# Shaping a nanobody against a Neptuniibacter glyoxalase-family protein

A tryptophan, with its broad indole ring, lies on a β-strand of the glyoxalase/bleomycin resistance protein/dioxygenase from Neptuniibacter. Around it are other aromatic residues, a leucine and side chains of both charges. This protein, possibly represented by a single domain, was the target for a nanobody (VHH). All structures and binding outcomes here were computed, and none was tested by experiment.

Target sequence: MDFEFYAQRVFVTGFTEAVEFYSKVFSREPEFSDQSLGWAEFNLGGAKLALERLDADSDEVKELVGRFVGISLQVEDVSQSYRELVEQGVKFTGEPEKQVWGGTLAHFSDPEGNVISLFSM

Starting nanobody: QVQLQESGGGLVQSGGSLRLSCAASRNSASILVAGWYRQAPGNQRELVASIRLFGTKYYVDSVKGRFTISRDIAENTVYLQMNSLNPEDTAVYYCKGLVSYDNKASFYWGKGTQVTVSS

Folding the sequences together gives this model.
């Protein structure tokens, strides 16, 4: 049995706003996007981040939207990325913090509270 | 060339049922994300239901409880089960899908299938 990583799913209820947000953060358009189907894919260097729309009154919203997603995106310099993204209006849960393992870590939120991590060595 | 083809439309009395199918024209093509749309005369094409890659479904309010979207991955086919039909459901129904074929993916529309619900 061979496994291949396809995509990390990020759940949203405001699909158009989410596509705009992640396009801004990633400085690129999604590889695929369809608002009425509620599906978009961003290619992040061999792995994908997929935006998936949930119905706003779905029971799943409480569990799947506004969560710590648990992905880490590597950048060259987290402190520089932090300043650039804050200038663009992106919210972070705190300032970049140096870690005991030698890297620097920061976390940003999308408009619905989904949290994604940035790190650099 | 990849095409999507709808089938299962026709004439049915109010209260009846129909099952629409949407299939890709190539056996090795995979429908990853799909939706059913409809267009009544004089109206714009509008979404009815969608199914995403991992099975998450969405329905517009006017069809909730009456229509069910599903997918058979082995048959590479997307279905719309339409129950409790009424004359307002009369329209041409279209399938749209993100289809992967030969390591490329793109969105395609089907050619449509007519559904007519008589009173």
């Amino acid at each position: 049995m061979d496994f291949e990583f396809y995509a990390q799913r990020v759940f949203v209820t405001g699909f158009t706003e989410a596509v705009e947000f992640y396009s801004k953060v990633f400085s690129r358009e999604p590889e695929f996007s369809d608002q009425s189907l509620g599906w978009a894919e961003f290619n992040l260097g061999g792995a994908k981040l997929a935006l998936e729309r949930l119905d706003a009154d779905s029971d799943e919203v409480k569990e799947l939207v506004g969560r710590f997603v648990g992905i880490s995106l590597q950048v060259e310099d987290v402190s520089q990325s932090y300043r650039e993204l804050v200038e663009q209006g992106v919210k972070f849960t705190g300032e970049p913090e140096k870690q005991v393992w030698g890297g620097t870590l920061a976390h940003f939120s999308d408009p619905e509270g989904n949290v994604i991590s940035l790190f650099s060595m | 060339q990849v095409q999507l083809q709808e089938s299962g439309g026709g004439l049915v009395q109010s209260g009846g049922s129909l099952r629409l199918s949407c299939a890709a024209s190539r056996n090795s093509a995979s429908i990853l994300v799909a939706g059913w749309y409809r267009q009544a005369p004089g109206n714009q094409r509008e979404l009815v239901a969608s199914i995403r890659l991992f099975g998450t479904k969405y329905y517009v309010d006017s069809v909730k409880g009456r229509f069910t979207i599903s997918r058979d991955i082995a048959e590479n086919t997307v279905y719309l089960q339409m129950n409790s039909l009424n004359p307002e459901d009369t329209a041409v129904y279209y399938c749209k899908g993100l289809v992967s074929y030969d390591n490329k993916a793109s969105f395609y529309w089907g050619k449509g299938t007519q559904v007519t619900v008589s009173s």

Residues are numbered sequentially along each chain rather than by an antibody scheme. Every change was made in the nanobody, and each variant was built on and compared with the working design, the best found up to that point.

## 1. Ala105→Lys

With Ala105→Lys in CDR3, predicted engagement with the target was enhanced. The starting nanobody had no reliable docked position, so there were no earlier contacts to compare. The lysine formed a salt bridge with the target's Glu41, hydrogen-bonded to its Tyr6 and lay against its Phe32. A long hydrocarbon stem with a charged tip probably suited this mixed surface, despite the target's nearby Lys48. This variant became the working design.

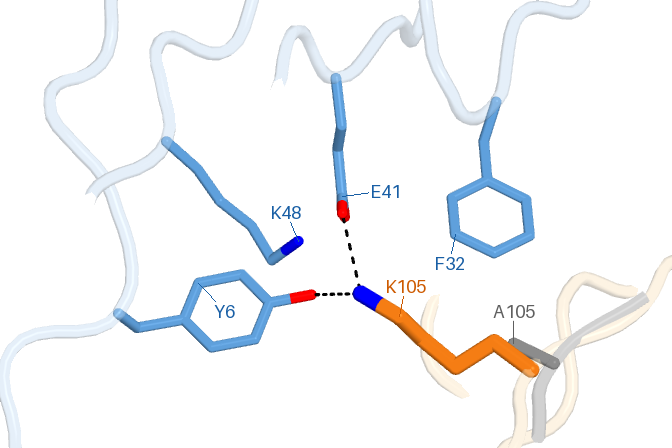
Ala105→Lys beside Tyr6, Phe32, Glu41 and Lys48, with the old side chain gray, the new one orange and target residues blue. In every panel, a dashed line is a polar contact in that particular model; some don't hold up in repeat predictions, and the text doesn't count them.

## 2. Arg52→Ser

Arg52→Ser, in CDR2, made the modelled nanobody bind far better. The arginine had hydrogen-bonded to the target's backbone at Leu37, but had also brought positive charge close to its Arg53. Serine kept the packing against the target's Trp39 and Glu52 and added a hydrogen bond to Glu52. The nanobody's Ser50 gained one to Arg53, while its Leu53 left Trp39. Relief of crowding and repulsion was a plausible cause, and the serine was carried forward.

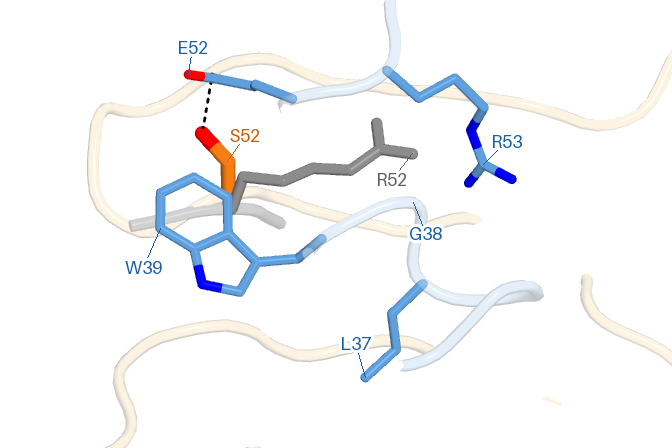
Arg52→Ser with the target's Leu37, Trp39, Glu52 and Arg53.

## 3. Phe54→Ile

When Phe54→Ile was made in CDR2, predicted binding went down. Phenylalanine had rested against the target's Arg9 and Trp39, whereas isoleucine reached only Arg9. The nanobody's Ser52 also lost Trp39, and its Lys64 lost a salt bridge with the target's Asp57. A flat ring apparently spanned the arginine and indole better than a short, branched chain. Phe54 stayed.

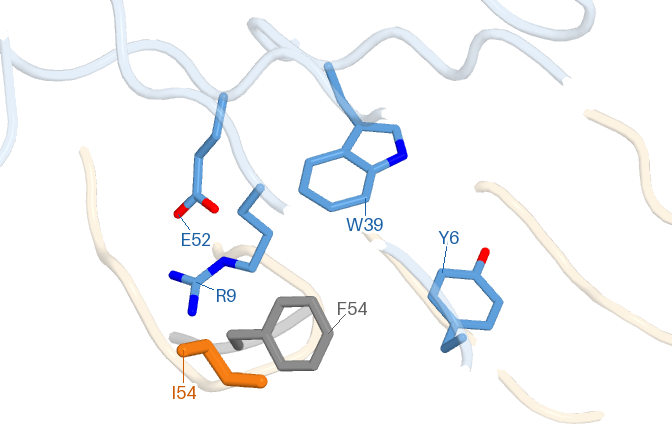
Phe54→Ile near the target's Tyr6, Arg9, Trp39 and Glu52.

## 4. Tyr58→Arg

Taking on Tyr58→Arg in CDR2 was predicted to impair engagement. Tyrosine had packed against the target's Arg53 and Asp55. Arginine added a salt bridge to Asp55, contact with Leu54 and a hydrogen bond to the backbone of Ser36, but placed its charge beside Arg53.

The nanobody's Ser50, Thr56 and Lys64 meanwhile lost their links to the target's Arg53, Glu52 and Asp55, respectively, and its Asp61 approached the like-charged Asp57. The new salt bridge seemed to come at the neighbors' expense, and Tyr58 was retained.

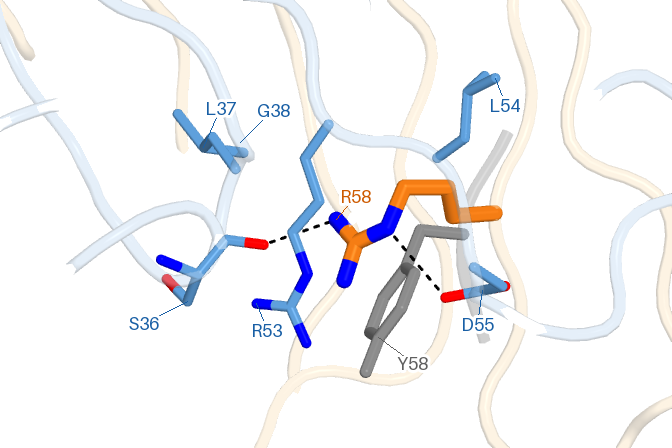
Tyr58→Arg among the target's Ser36, Arg53, Leu54 and Asp55.

## 5. Leu98→Tyr

The CDR3 change Leu98→Tyr made the nanobody a worse binder in the model. Leucine had touched only the target's Phe32. Tyrosine also reached Trp39 and Glu41 and hydrogen-bonded to the glutamate, while the nanobody's Thr56 lost its packing against the target's Glu52. The richer local contacts did not explain the decline, and the change was dropped.

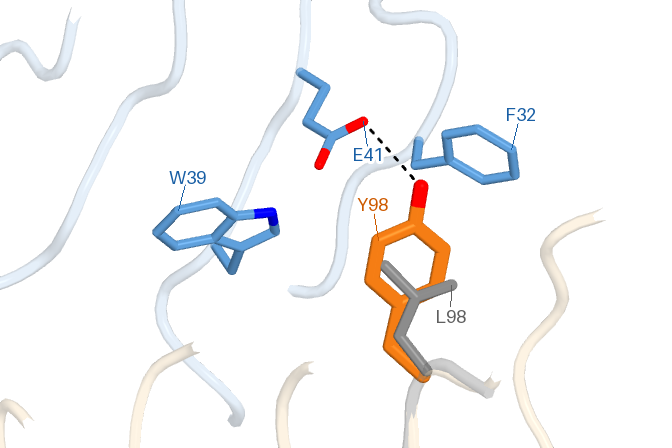
Leu98→Tyr facing the target's Phe32, Trp39 and Glu41.

## 6. Leu32→Gly/Leu53→Val

With Leu32→Gly/Leu53→Val, in CDR1 and CDR2, computed binding went up. Leu32 had only grazed the target's Tyr6, and glycine made no lasting contact. At nanobody position 53, leucine had packed against Tyr6, whereas valine lay against Trp39. The nanobody's Phe54 picked up Tyr6, and its Lys105 lost the hydrogen bond to that residue.

Smaller side chains may have let CDR2 settle around the target's aromatic rings, although neither change could be credited alone. Both entered the working design.

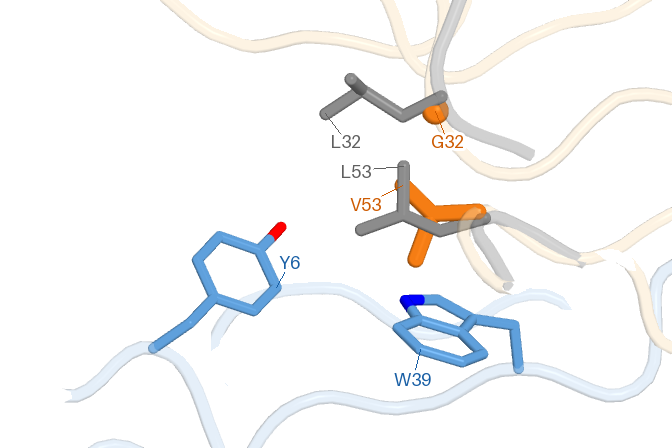
Leu32→Gly/Leu53→Val with the target's Tyr6 and Trp39.

## 7. Val53→Ile/Leu98→Thr

Engagement was expected to suffer once the nanobody took on Val53→Ile/Leu98→Thr. Isoleucine kept valine's contact with the target's Trp39 and added Tyr6, but threonine lost leucine's hold on Phe32. The nanobody's Phe107 came to touch Phe32, and its Lys105 regained the bond to Tyr6. The lost leucine packing may have mattered, but the two effects were not separated. Neither change was kept.

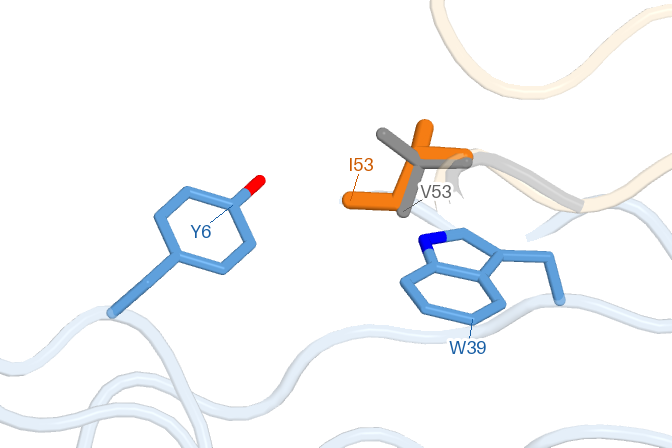
Val53→Ile near the target's Tyr6 and Trp39.

## 8. Val33→Phe/Tyr58→Asp

Val33→Phe/Tyr58→Asp made predicted binding far worse, leaving no dependable model of the complex. Val33, in CDR1, had packed against the target's Leu37 and Trp39, and Tyr58 against its Arg53 and Asp55. Phenylalanine may have been too bulky, or aspartate may have removed useful packing while repelling Asp55. The pair was discarded without either explanation being isolated.

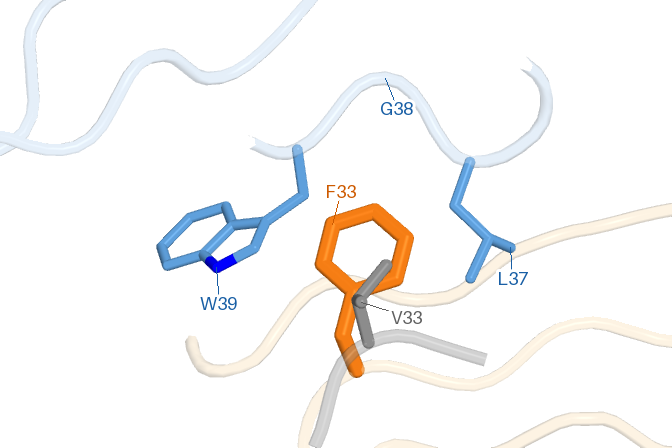
Val33→Phe beside the target's Leu37, Gly38 and Trp39.

## 9. Ser52→Leu

On making Ser52→Leu, modelled binding fell sharply. Leucine still touched the target's Trp39 and Glu52 and added Gly38, but could not replace serine's hydrogen bond to Glu52. The nanobody's Ser50 lost its bond to the target's Arg53, and its Lys96 lost contact with Leu37. Together with the earlier arginine, this suggested a tight space suited to a small polar residue. Ser52 remained.

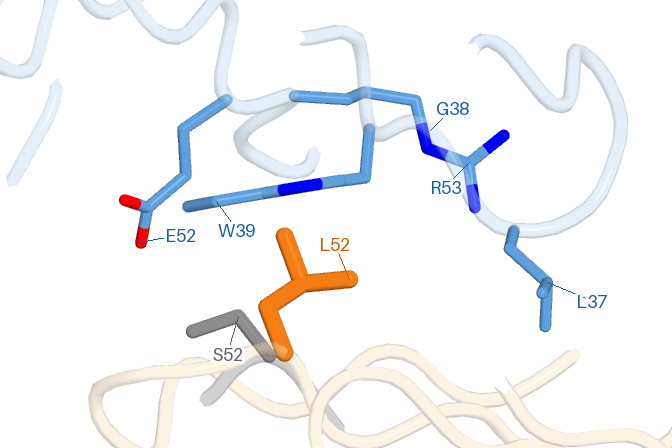
Ser52→Leu with the target's Gly38, Trp39, Glu52 and Arg53.

## 10. Phe54→Tyr/Tyr58→Lys

Adopting Phe54→Tyr/Tyr58→Lys was predicted to impair engagement severely. The new tyrosine kept the target's Arg9 and Trp39 but lost Tyr6, which bonded to the nanobody's Lys105 again. Lys58 touched the target's Leu54 and Asp55 and hydrogen-bonded to the backbone of Arg53, bringing like charges together.

The nanobody's Ser50 lost both Leu37 and Arg53, and its Ser52 lost packing against Glu52. The repulsion echoed Tyr58→Arg, though either change could have contributed. Both were set aside.

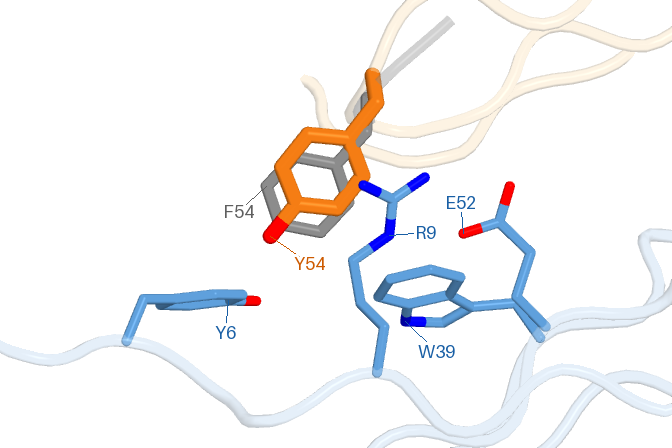
Phe54→Tyr near the target's Tyr6, Arg9, Trp39 and Glu52.

## 11. Lys57→Thr/Ser100→Asp

Lys57→Thr/Ser100→Asp, in CDR2 and CDR3, left the nanobody's computed binding about the same. Neither position made a persistent contact with the target before or after, which probably explained why the shift in charge mattered so little. The working design was left as it was.

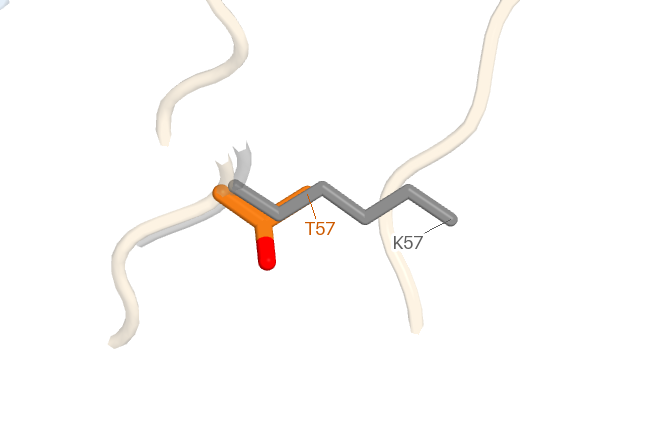
Lys57→Thr, with no target residue close enough to be drawn.

## 12. Phe107→Tyr

When Phe107→Tyr was introduced in CDR3, predicted binding declined. Both rings packed against the target's Ser33, Asp34 and Leu37, but the nanobody's Lys96 lost its contact with Leu37. The added hydroxyl found no hydrogen-bond partner on the target and may have disturbed a close fit. Phenylalanine was kept.

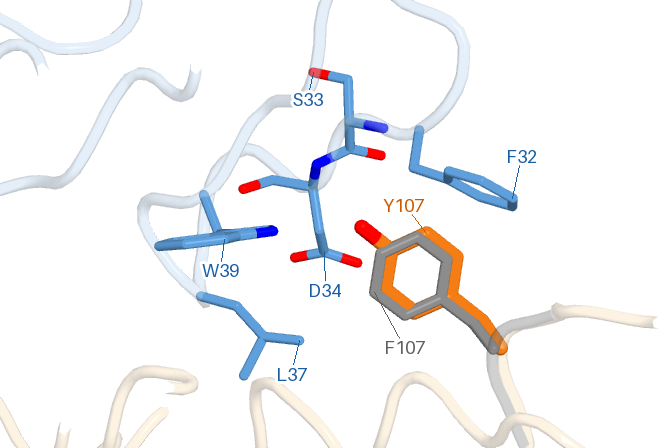
Phe107→Tyr against the target's Ser33, Asp34 and Leu37.

## 13. Phe107→Ser

With Phe107→Ser, modelled engagement was greatly impaired. Serine gave up the ring's packing against the target's Ser33, Asp34 and Leu37 and merely brushed Phe32. The nanobody's Lys96 lost Leu37, and its Lys105 lost Phe32 while regaining the bond to Tyr6. The ring thus appeared both to cover the target and to support neighboring CDR3 contacts. The change was not adopted.

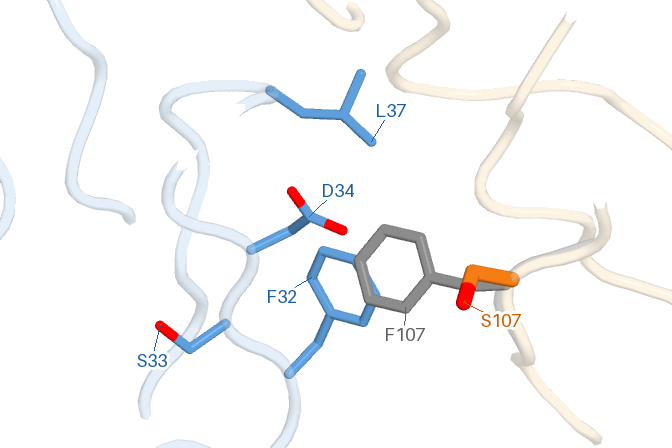
Phe107→Ser with the target's Phe32, Ser33, Asp34 and Leu37.

## 14. Ser50→Met

Ser50→Met, in CDR2, made the nanobody bind far worse by prediction. Methionine still touched the target's Leu37 but lacked serine's hydrogen bond to Arg53. Again the nanobody's Lys96 lost Leu37 and its Lys105 bonded to Tyr6. A long nonpolar chain seemed a poor replacement for a compact hydroxyl beside the arginine, and Ser50 stayed.

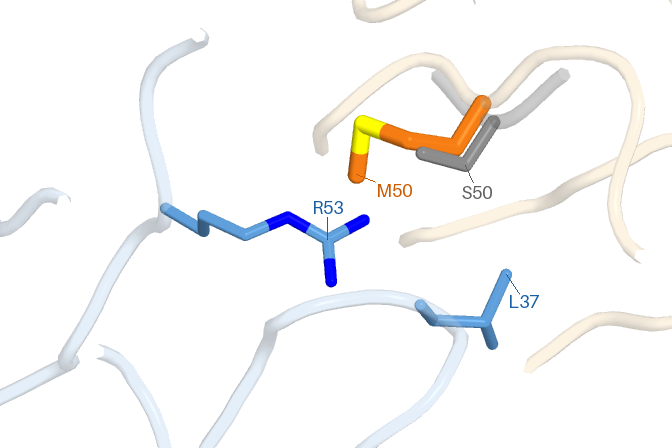
Ser50→Met beside the target's Leu37 and Arg53.

## 15. Tyr58→Ala

After Tyr58→Ala, computed binding dropped steeply. Alanine scarcely reached the target's Arg53 and Asp55, against which tyrosine had packed. The nanobody's Lys64 lost its salt bridge to Asp55 and its Lys96 lost Leu37, although the Lys105 bond to Tyr6 returned. Since alanine introduced no charge, the result suggested that tyrosine's side chain was valuable in itself. Tyr58 was retained.

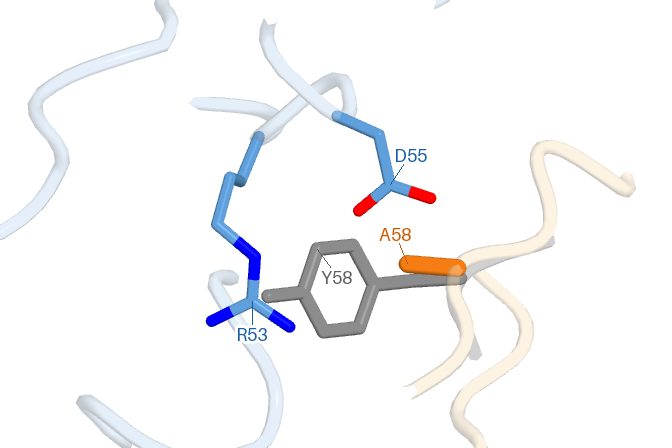
Tyr58→Ala with the target's Arg53 and Asp55.

## 16. Leu98→Ile

Taking on Leu98→Ile was expected to weaken engagement greatly. Isoleucine did not maintain leucine's contact with the target's Phe32, and no other contact changed. Like threonine, it branches close to the backbone, which may have limited its reach. Touching Phe32 had not sufficed for tyrosine, however, so leucine's particular shape seemed to matter. The size of the loss was not fully explained, and Leu98 remained.

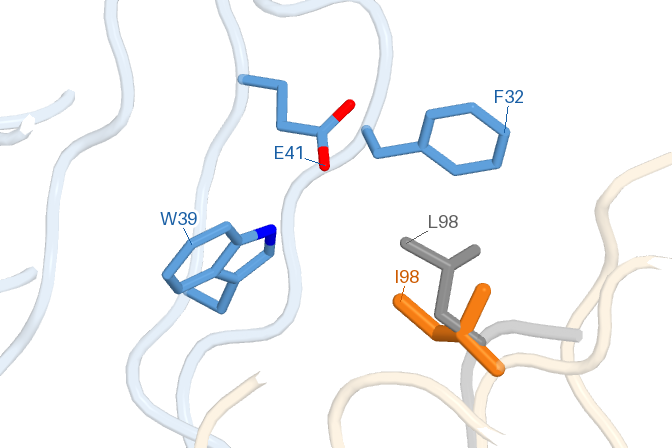
Leu98→Ile near the target's Phe32, Trp39 and Glu41.

## 17. Ser50→Ala/Phe107→Val

Ser50→Ala/Phe107→Val made the modelled nanobody bind worse. Alanine kept contact with the target's Leu37 but lost the hydrogen bond to Arg53. Valine packed against Phe32 instead of Ser33, Asp34 and Leu37. The nanobody's Lys105 lost Phe32, while its Lys96 gained a hydrogen bond to the target's Ser36. Either change could have caused the decline, and neither was carried forward.

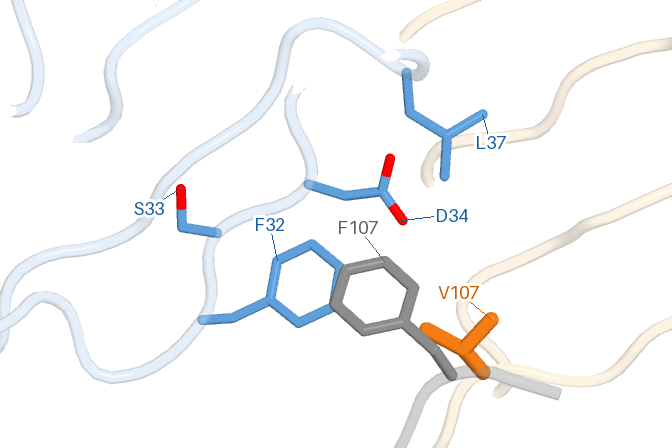
Phe107→Val with the target's Phe32, Ser33, Asp34 and Leu37.

## What the predictions favored for this target

The best design was variant 6, which carried Leu32→Gly/Arg52→Ser/Leu53→Val/Ala105→Lys. It had a confidently modelled interface and was predicted to bind far better than the starting nanobody.

Final nanobody: QVQLQESGGGLVQSGGSLRLSCAASRNSASIGVAGWYRQAPGNQRELVASISVFGTKYYVDSVKGRFTISRDIAENTVYLQMNSLNPEDTAVYYCKGLVSYDNKKSFYWGKGTQVTVSS

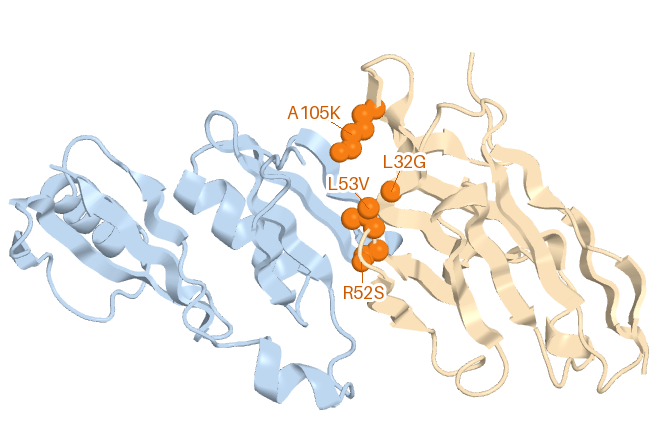
The final complex, with the target pale blue, the nanobody pale orange and the side chains that differ from the start as orange spheres.

Around the target's Trp39, the predictions favored compact nanobody residues, Val33, Ser52 and Val53, together with the ring of Phe54, which also reached Tyr6 and Arg9. Along the target's Glu52, Arg53 and Asp55, they favored neutral polar groups: Ser50, Ser52 and Thr56 supplied hydrogen bonds, and Tyr58 supplied a broad packing surface.

In CDR3, the preferred side chains were leucine at 98 against the target's Phe32, phenylalanine at 107 over its Ser33, Asp34 and Leu37, and lysine at 105 paired with its Glu41. Several contacts were never varied directly. The nanobody's Lys96 and Lys64 formed salt bridges with the target's Asp34 and Asp55, respectively, and its framework residues Tyr37 and Leu47 met the helical Ser36.

The predictions disfavored bulk at nanobody positions 50 and 52, positive charge beside the target's Arg53, and loss of the rings at nanobody positions 54, 58 and 107. Even conservative changes at 98 and 107 were costly. Extra contacts were a poor guide when they came with the loss of neighboring ones, and the favored side chains were generally those that fitted their own place while leaving the rest of the interface intact.